# Edits to a minibinder against an Actinomycetota cupin

Target cupin, possibly one domain of the protein: MSNAQLDPRHLGLAISHLNETSSPWVSIPGGELRLVHVDIAAGIWVIANRFEPGMAAQRHLHTGPVFAWTTAGCWMYSEYGVRYEAGSFVHEPAGSLHTLVVPADNTETTEVFFVMNGANLNLDDDDNIVSITDAGSIASAYRMLCEMQGKTAPSFNGA

Starting minibinder, 75 residues: MTESEKRTMKALEKLRKAYGLTDDEFEELVDLVDAYREERAKKGGPYIVQELVRFIRDRAKNERLFKLSEVVYMF

The two are predicted to dock like this:
Amino acid sequence: MSNAQLDPRHLGLAISHLNETSSPWVSIPGGELRLVHVDIAAGIWVIANRFEPGMAAQRHLHTGPVFAWTTAGCWMYSEYGVRYEAGSFVHEPAGSLHTLVVPADNTETTEVFFVMNGANLNLDDDDNIVSITDAGSIASAYRMLCEMQGKTAPSFNGA
Amino acid sequence: MTESEKRTMKALEKLRKAYGLTDDEFEELVDLVDAYREERAKKGGPYIVQELVRFIRDRAKNERLFKLSEVVYMF
């Protein structure tokens, strides 16, 4: 009987690992951003955000499902009455349309990790698409933000 | 200063440090944020990050503020 076994290196599989040194936080208006994984061919991008109290993100539509895990603070979608606090896990189905808001009375920074599939269609007040964020555009933006802040962005698959 | 204004200034000082803004760049940033907040107050509700960023992009005179706002506007 053969003792041959599956070897991940023979399957072309590799575990990727990023920490806060290799994927640093960058400052932006409204908070901070990390890009911790991107796969442009699959349309997957994974970010972490720190949100300042009292900010809102522009209204947007998700073309694919989104999974969010809150590690600190509190946030909500203005369209719903649910507060998401540390430990909350949120599933946003494809086609979800909402506005992220952070309560102005929060006493700490809100931190959320997002696994994004596909794109965010960013909308103006008349629901016209004004910009699109996807794996490619966020990878380009994050790299430029790192450069502007004297930091080194990691290499991402396909970026 | 109100508590809201204190939080805003603290956030702007973080940006100043992160980007190494000159005094002139920081002064313009503060002025534009104040102008946006005044305009936003007429509509009510929280400030919207992409709206602030677009406001800065359309009015910034310092190239680095314009560049920062353009990069952030991409997402």
């Amino acid at each position: 009987m053969s003792n041959a076994q599956l070897d991940p290196r023979h399957l072309g599989l590799a575990i990727s690992h990023l920490n806060e040194t290799s994927s640093p936080w960058v400052s932006i208006p409204g908070g901070e951003l990390r890009l911790v994984h991107v796969d442009i061919a699959a349309g997957i991008w994974v970010i972490a955000n720190r949100f300042e109290p009292g900010m809102a993100a522009q209204r947007h539509l998700h073309t694919g499902p989104v999974f969010a895990w809150t590690t600190a603070g509190c946030w909500m979608y203005s369209e719903y009455g649910v507060r998401y606090e540390a430990g909350s896990f949120v599933h946003e189905p494809a086609g979800s349309l909402h506005t992220l808001v952070v309560p102005a009375d929060n006493t700490e920074t809100t931190e959320v990790f997002f696994v994004m599939n596909g794109a965010n269609l960013n909308l103006d007040d008349d629901d016209n698409i004004v910009s699109i964020t996807d794996a490619g555009s966020i990878a380009s933006a994050y790299r430029m933000l790192c450069e502007m802040q004297g930091k080194t962005a990691p290499s991402f698959n396909g970026a | 200063m109100t508590e809201s204004e204190k939080r805003t200034m603290k956030a702007l000082e973080k940006l100043r440090k992160a980007y190494g803004l000159t005094d002139d760049e920081f002064e313009e940033l503060v002025d534009l944020v104040d102008a946006y907040r005044e305009e936003r107050a007429k509509k009510g509700g929280p400030y919207i990050v992409q709206e602030l960023v677009r406001f800065i992009r359309d009015r910034a005179k310092n190239e680095r503020l314009f560049k920062l706002s353009e990069v952030v506007y991409m997402f």

All structures and outcomes here are model predictions, not experimental results.

The site combines two target loops, Ser27 to Pro29 and Gly54 to Gln58, with a largely nonpolar helical face carrying Ala141, Met144, Leu145 and Met148, and the strand residues Leu33 and Thr133. The binder meets it with its first, third and fourth helices, the loop leading into the third, and its C-terminal residue.

Each step is compared with the parent, the best design up to that point. Residues belong to the binder unless marked as the target's.

## Phenylalanine in place of Met74

Phenylalanine in place of Met74, in the fourth helix, is predicted to be tolerated. Methionine only grazes target Ile132, Thr133 and Ser137, while phenylalanine hydrogen-bonds to target Thr133 through its backbone. The ring itself seems to add little, and the starting design remains the parent.

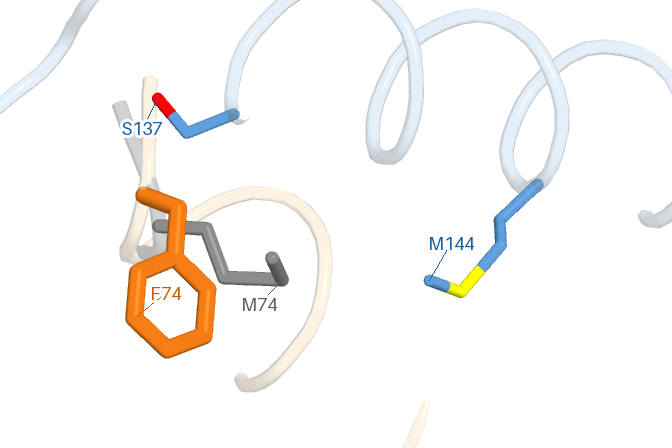
Phenylalanine (orange) in place of Met74 (gray), with target Ser137 and Met144 in blue. These views use one predicted model apiece and draw its polar contacts as dashes; only those that persist from model to model count as bonds in the text.

## Arginine in place of Tyr19, tryptophan in place of Met74

With arginine in place of Tyr19 and tryptophan in place of Met74, the design scores far below the parent and is dropped. Tyr19, in the first helix, lies against target Ser27, Met148 and Gln149, hydrogen-bonding to the Ser27 backbone and to Gln149. Losing these contacts may be costly, but the variant cannot be placed reliably, and neither edit is isolated.

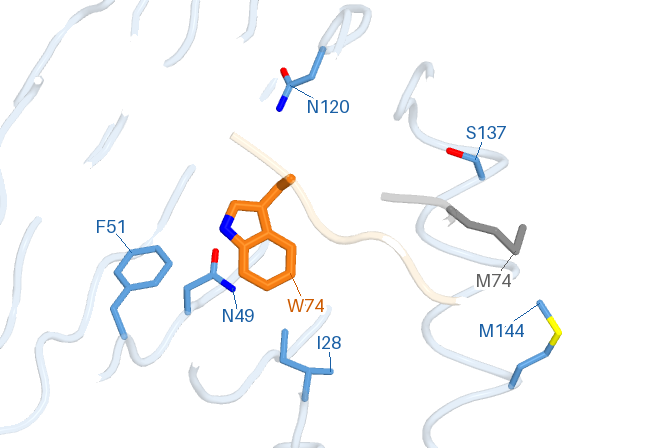
Tryptophan in place of Met74, overlaid on the parent's pose, with target Ile28, Ser137 and Met144.

## Threonine in place of Leu68

Threonine in place of Leu68, in the fourth helix, is predicted to be very damaging and is not kept. Leucine rests against target Met148, whereas the variant has no dependable binding position. A hydroxyl group plausibly suits this nonpolar contact poorly.

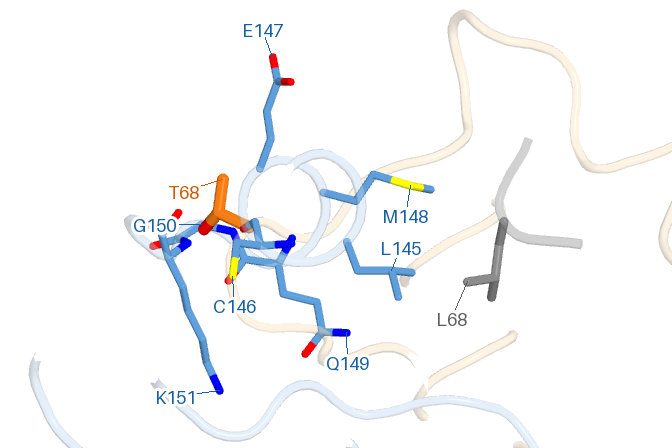
Threonine in place of Leu68, overlaid on the parent's pose, with target Leu145, Met148 and Gln149.

## Leucine in place of Tyr19

Leucine in place of Tyr19 scores level with the parent, which stays. Leucine keeps the packing against target Met148 and Gln149 but gives up the hydrogen bonds, while Arg7 gains contact with target Pro53. Nonpolar bulk appears sufficient in this background.

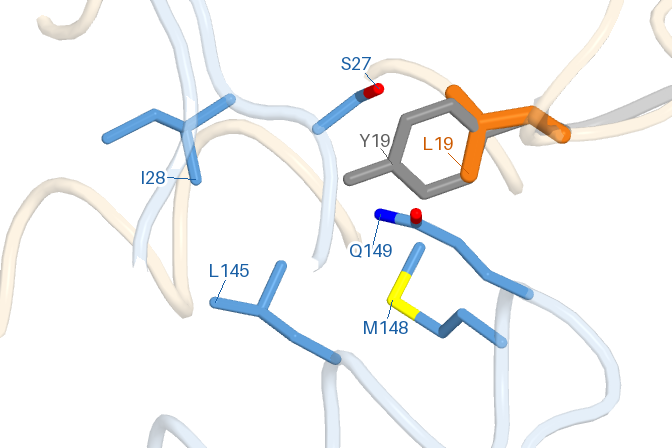
Leucine in place of Tyr19, with target Ser27, Met148 and Gln149.

## Valine in place of Leu68

With valine in place of Leu68, the design is predicted to bind better and becomes the parent. The shorter side chain only brushes target Met148, and nearby Val71 now packs against that methionine, perhaps because the helix seats more closely. Valine and threonine are similar in shape, so their contrast suggests that the position needs to stay nonpolar.

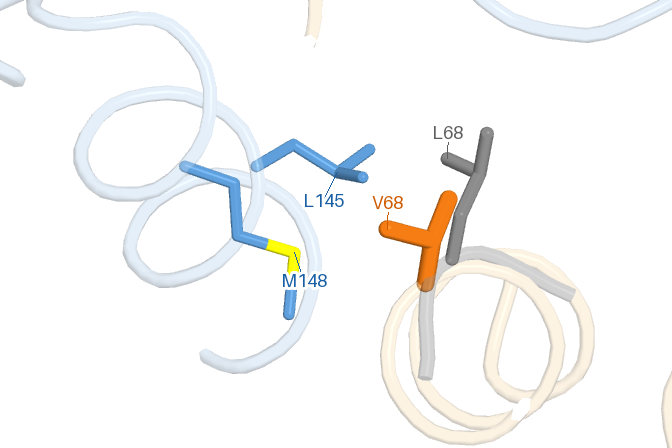
Valine in place of Leu68, with target Leu145 and Met148.

## Alanine in place of Val71

The variant with alanine in place of Val71 is predicted to bind worse and is set aside. Valine spans target Ala141, Met144, Leu145 and Met148, of which alanine reaches only Met144 and Leu145. Poorer coverage of this hydrophobic face probably outweighs a new salt bridge between Lys43 and target Asp125.

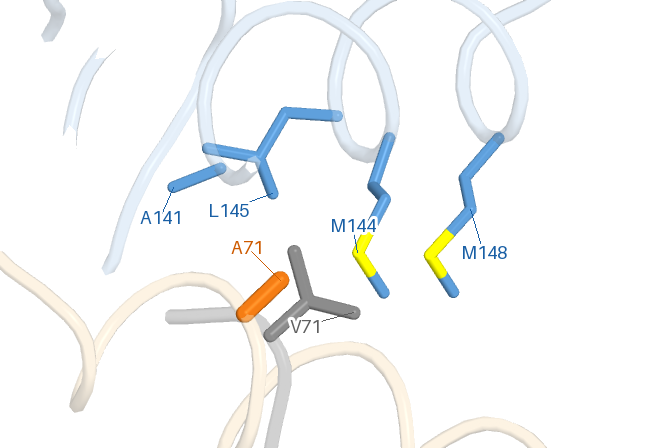
Alanine in place of Val71, with target Ala141, Met144, Leu145 and Met148.

## Serine in place of Tyr47, glutamine in place of Met74

Together, serine in place of Tyr47 and glutamine in place of Met74 score far below the parent, and neither is kept. In the parent, the loop residue Tyr47 lies against target Met55 and shares a backbone hydrogen bond with target Ala56, while Met74 contacts target Met144. Both edits put polar groups at packing positions, and either could explain the variant's uncertain placement.

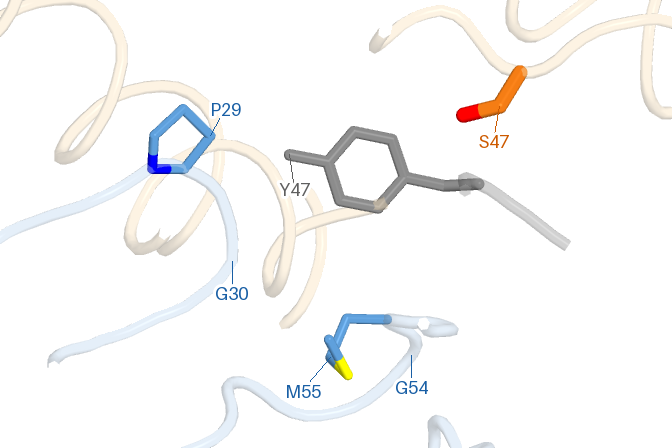
Serine in place of Tyr47, overlaid on the parent's pose, with target Pro29, Gly54 and Met55.

## Serine in place of Tyr47

On its own, serine in place of Tyr47 is predicted to be severely damaging and is discarded. Again no reliable complex emerges, so this edit suffices without the glutamine. Serine could still offer its backbone to target Ala56, which suggests that the important loss is the ring against target Met55.

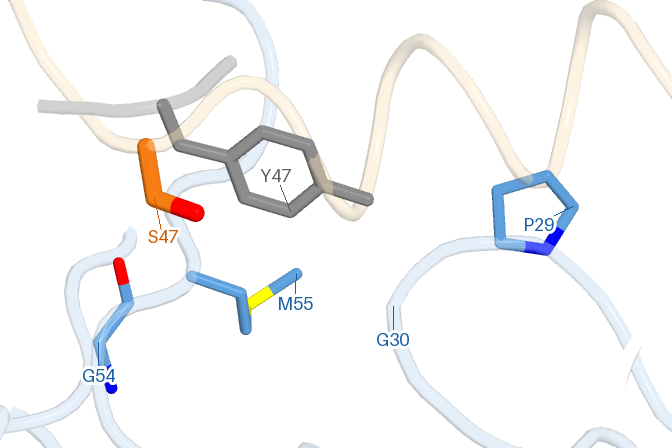
Serine in place of Tyr47, overlaid on the parent's pose, with target Pro29, Gly30, Gly54 and Met55.

## Asparagine in place of Met74

Asparagine in place of Met74 is predicted to be tolerated, leaving the parent unchanged. Packing against target Met144 gives way to faint contact with target Ile132 and Thr133. Meanwhile Tyr47 gains target Gly54, and Lys67 loses target Met148. With both aromatic and polar replacements accepted, side chain 74 appears to contribute little.

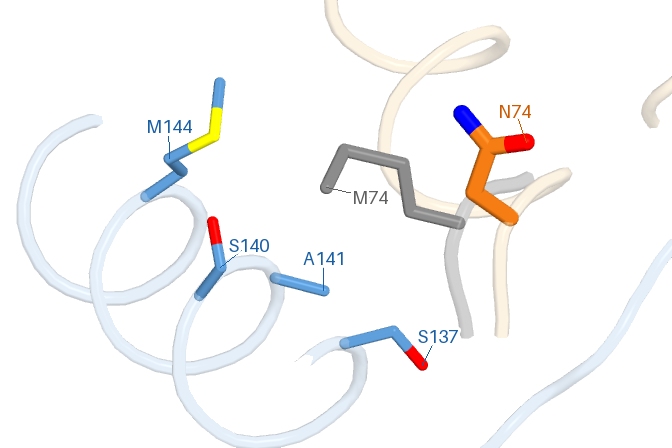
Asparagine in place of Met74, with target Ser137, Ser140, Ala141 and Met144.

## Asparagine in place of Phe75

With asparagine in place of the C-terminal Phe75, the design is predicted to bind far worse and is dropped. Phenylalanine sits against target Leu33 and Ile138, and its backbone hydrogen-bonds to target Thr133. The variant's position is unresolved, but a small amide is probably a poor partner for these aliphatic side chains.

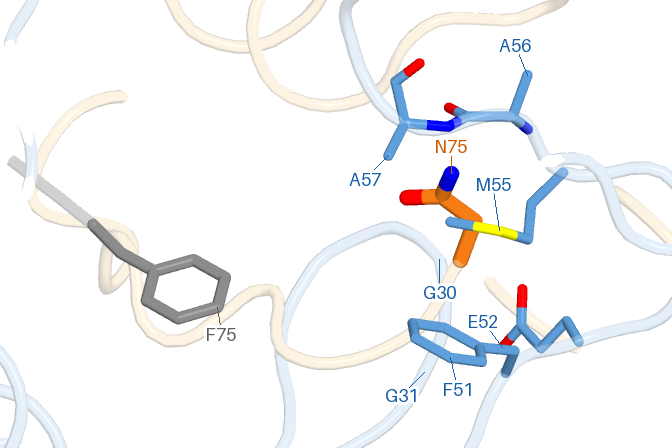
Asparagine in place of Phe75, overlaid on the parent's pose, with target Phe51, Glu52 and Met55.

## Leucine in place of Arg54

Leucine in place of Arg54, in the third helix, scores about the same as the parent and is not adopted. Arginine merely skims target Gln58 and Val130, and leucine makes no lasting contact, so the position seems peripheral. New contacts from Arg7 to the target Ala104 backbone and from Tyr47 to target Gly54 bring no evident benefit.

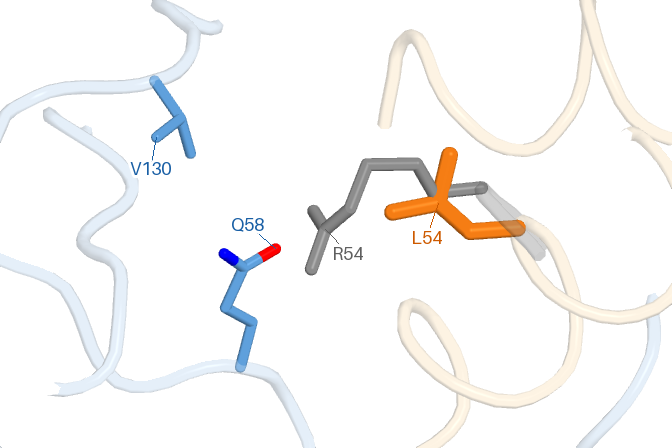
Leucine in place of Arg54, with target Gln58 and Val130.

## Valine in place of Ala18, aspartate in place of Glu51

Combining valine in place of Ala18 with aspartate in place of Glu51 is predicted to be highly damaging, so the parent stands. Ala18 contacts target Gln149, and Glu51 lies near the like-charged target Asp125. Valine may crowd its site, aspartate keeps the negative charge, and both favor helices less than the residues they replace. Without a trustworthy structure or separate edits, the cause stays open.

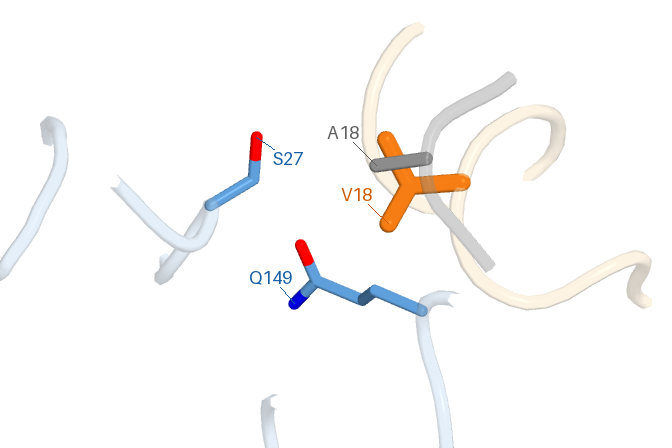
Valine in place of Ala18, with target Ser27 and Gln149.

## Arginine in place of Lys14, tryptophan in place of Val72

With arginine in place of Lys14 and tryptophan in place of Val72, the design scores far above the parent, and both edits carry forward. In the first helix, lysine forms a salt bridge with target Glu32. Arginine instead pairs with target Glu52 and hydrogen-bonds to target Ser27 and the backbone of target Ile28 and Gly31, as its broad guanidinium group allows.

In the fourth helix, tryptophan keeps valine's contact with target Pro29 but not with target Ile28, and Lys67 loses target Met148. The polar network is a plausible source of the gain, but neither edit can be credited alone.

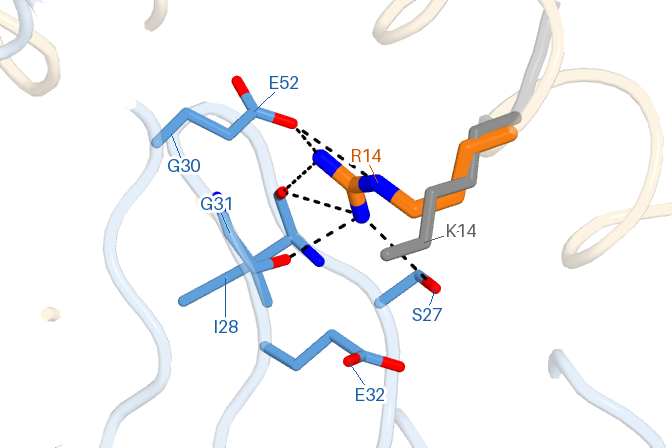
Arginine in place of Lys14, with target Ser27, Ile28, Gly31, Glu32 and Glu52.

## Arginine in place of Pro46

Arginine in place of Pro46 scores far below the new parent and is not retained. Proline rests against target Ala56 and may stiffen the binder loop that pairs with the target backbone there. The variant yields no credible binding geometry, so this explanation is tentative.

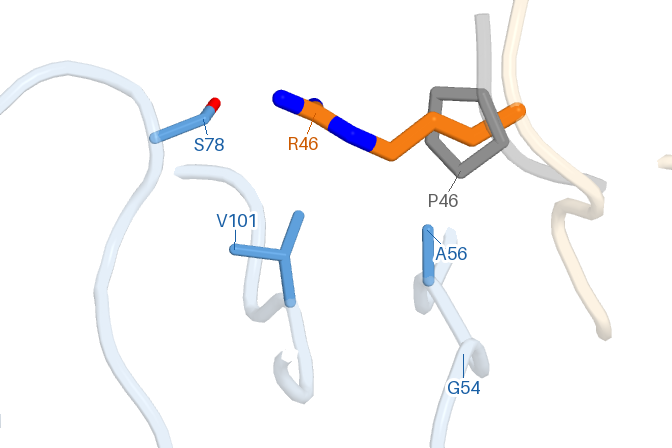
Arginine in place of Pro46, with target Gly54, Ala56 and Val101.

## Leucine in place of Tyr19

In this parent, leucine in place of Tyr19 is predicted to be strongly damaging, and tyrosine stays. Tyrosine still bridges target Ser27, Met148 and Gln149, while the variant cannot be positioned with confidence. Those unchanged contacts do not explain why leucine is tolerated only in the starting design. The outcome apparently depends on the edits accepted since.

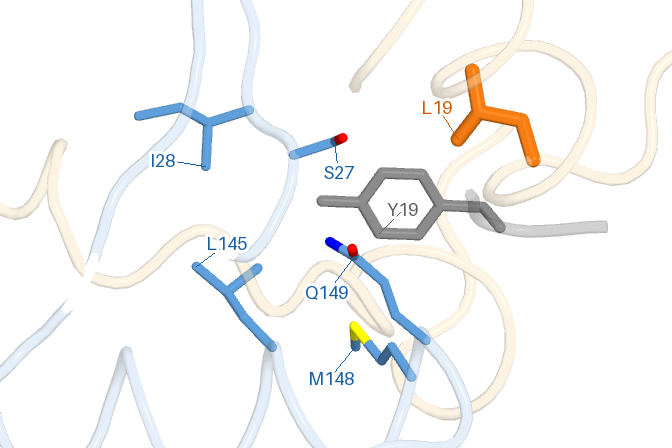
Leucine in place of Tyr19, overlaid on the parent's pose, with target Ser27, Met148 and Gln149.

## Leucine in place of Phe75

Leucine in place of Phe75 is predicted to be advantageous and is carried forward. The parent's ring contacts target Leu33, Ile138, Ala141 and Leu145. Leucine settles against target Ile28 and Leu145 and restores the backbone hydrogen bond to target Thr133, although Arg14 loses its bond to target Ser27. A smaller side chain that, unlike asparagine, remains hydrophobic may seat the terminus better.

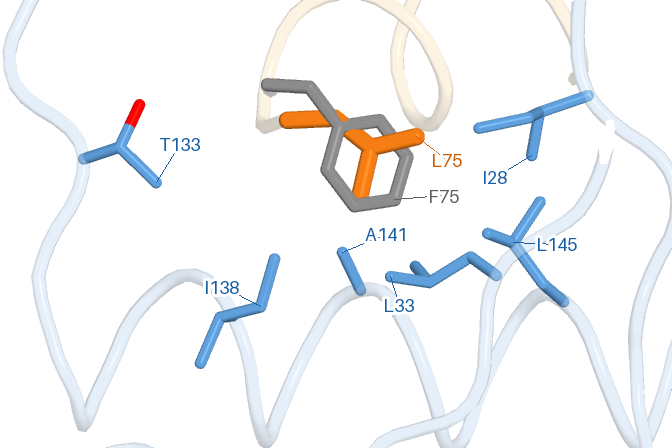
Leucine in place of Phe75, with target Ile28, Leu33, Thr133 and Leu145.

## Arginine in place of Pro46

With Leu75 present, arginine in place of Pro46 scores level with the parent and is not adopted. Arginine keeps the contact with target Ala56 and hydrogen-bonds to the target Val102 backbone, while Tyr47 loses its backbone bond to target Ala56. These changes may cancel. Proline is thus dispensable here, though the contacts leave the earlier large penalty unexplained.

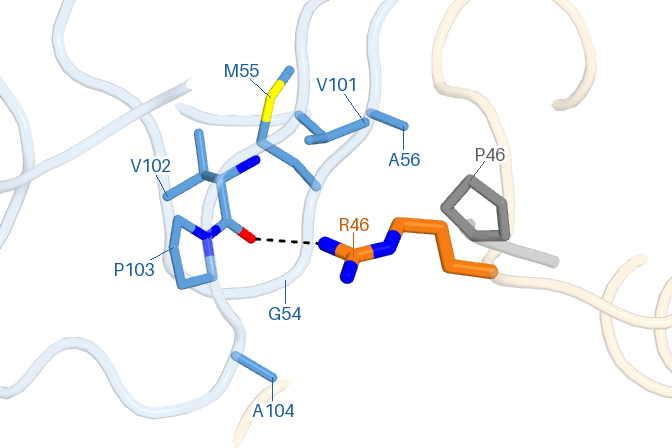
Arginine in place of Pro46, with target Met55, Ala56 and Val102.

## The resulting design

The best design carries Arg14, Val68, Trp72 and Leu75, and it scores far above the start with a confidently predicted interface.

Final sequence: MTESEKRTMKALERLRKAYGLTDDEFEELVDLVDAYREERAKKGGPYIVQELVRFIRDRAKNERLFKVSEVWYML

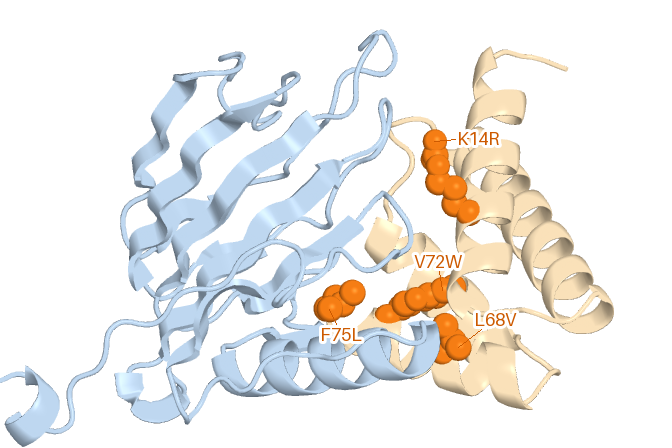
The final complex, with the target pale blue, the binder pale orange and side chains that differ from the start as orange spheres.

## What this target wants from a binder

The predictions favor fitted hydrophobic side chains along the target helix: valine at 68 beside target Met148, valine at 71 across target Ala141 to Met148, and leucine at 75 with its backbone bonded to target Thr133. At the target loops, they favor Tyr47 against target Met55, and Arg14 together with Trp72, which meet target Glu52 and Pro29 respectively. Tyrosine is the safer choice at 19, where it links the target's loop and helix. Leu15 and Ile48 to Gln50 also hold the target loops but are untested.

Positions 54 and 74 appear permissive. The predictions argue against small polar side chains at 47, 68 and 75, alanine at 71, and valine at 18 combined with aspartate at 51. Edits at 19 and 46 are neutral in one parent and very damaging in another, so they need rechecking whenever the design changes.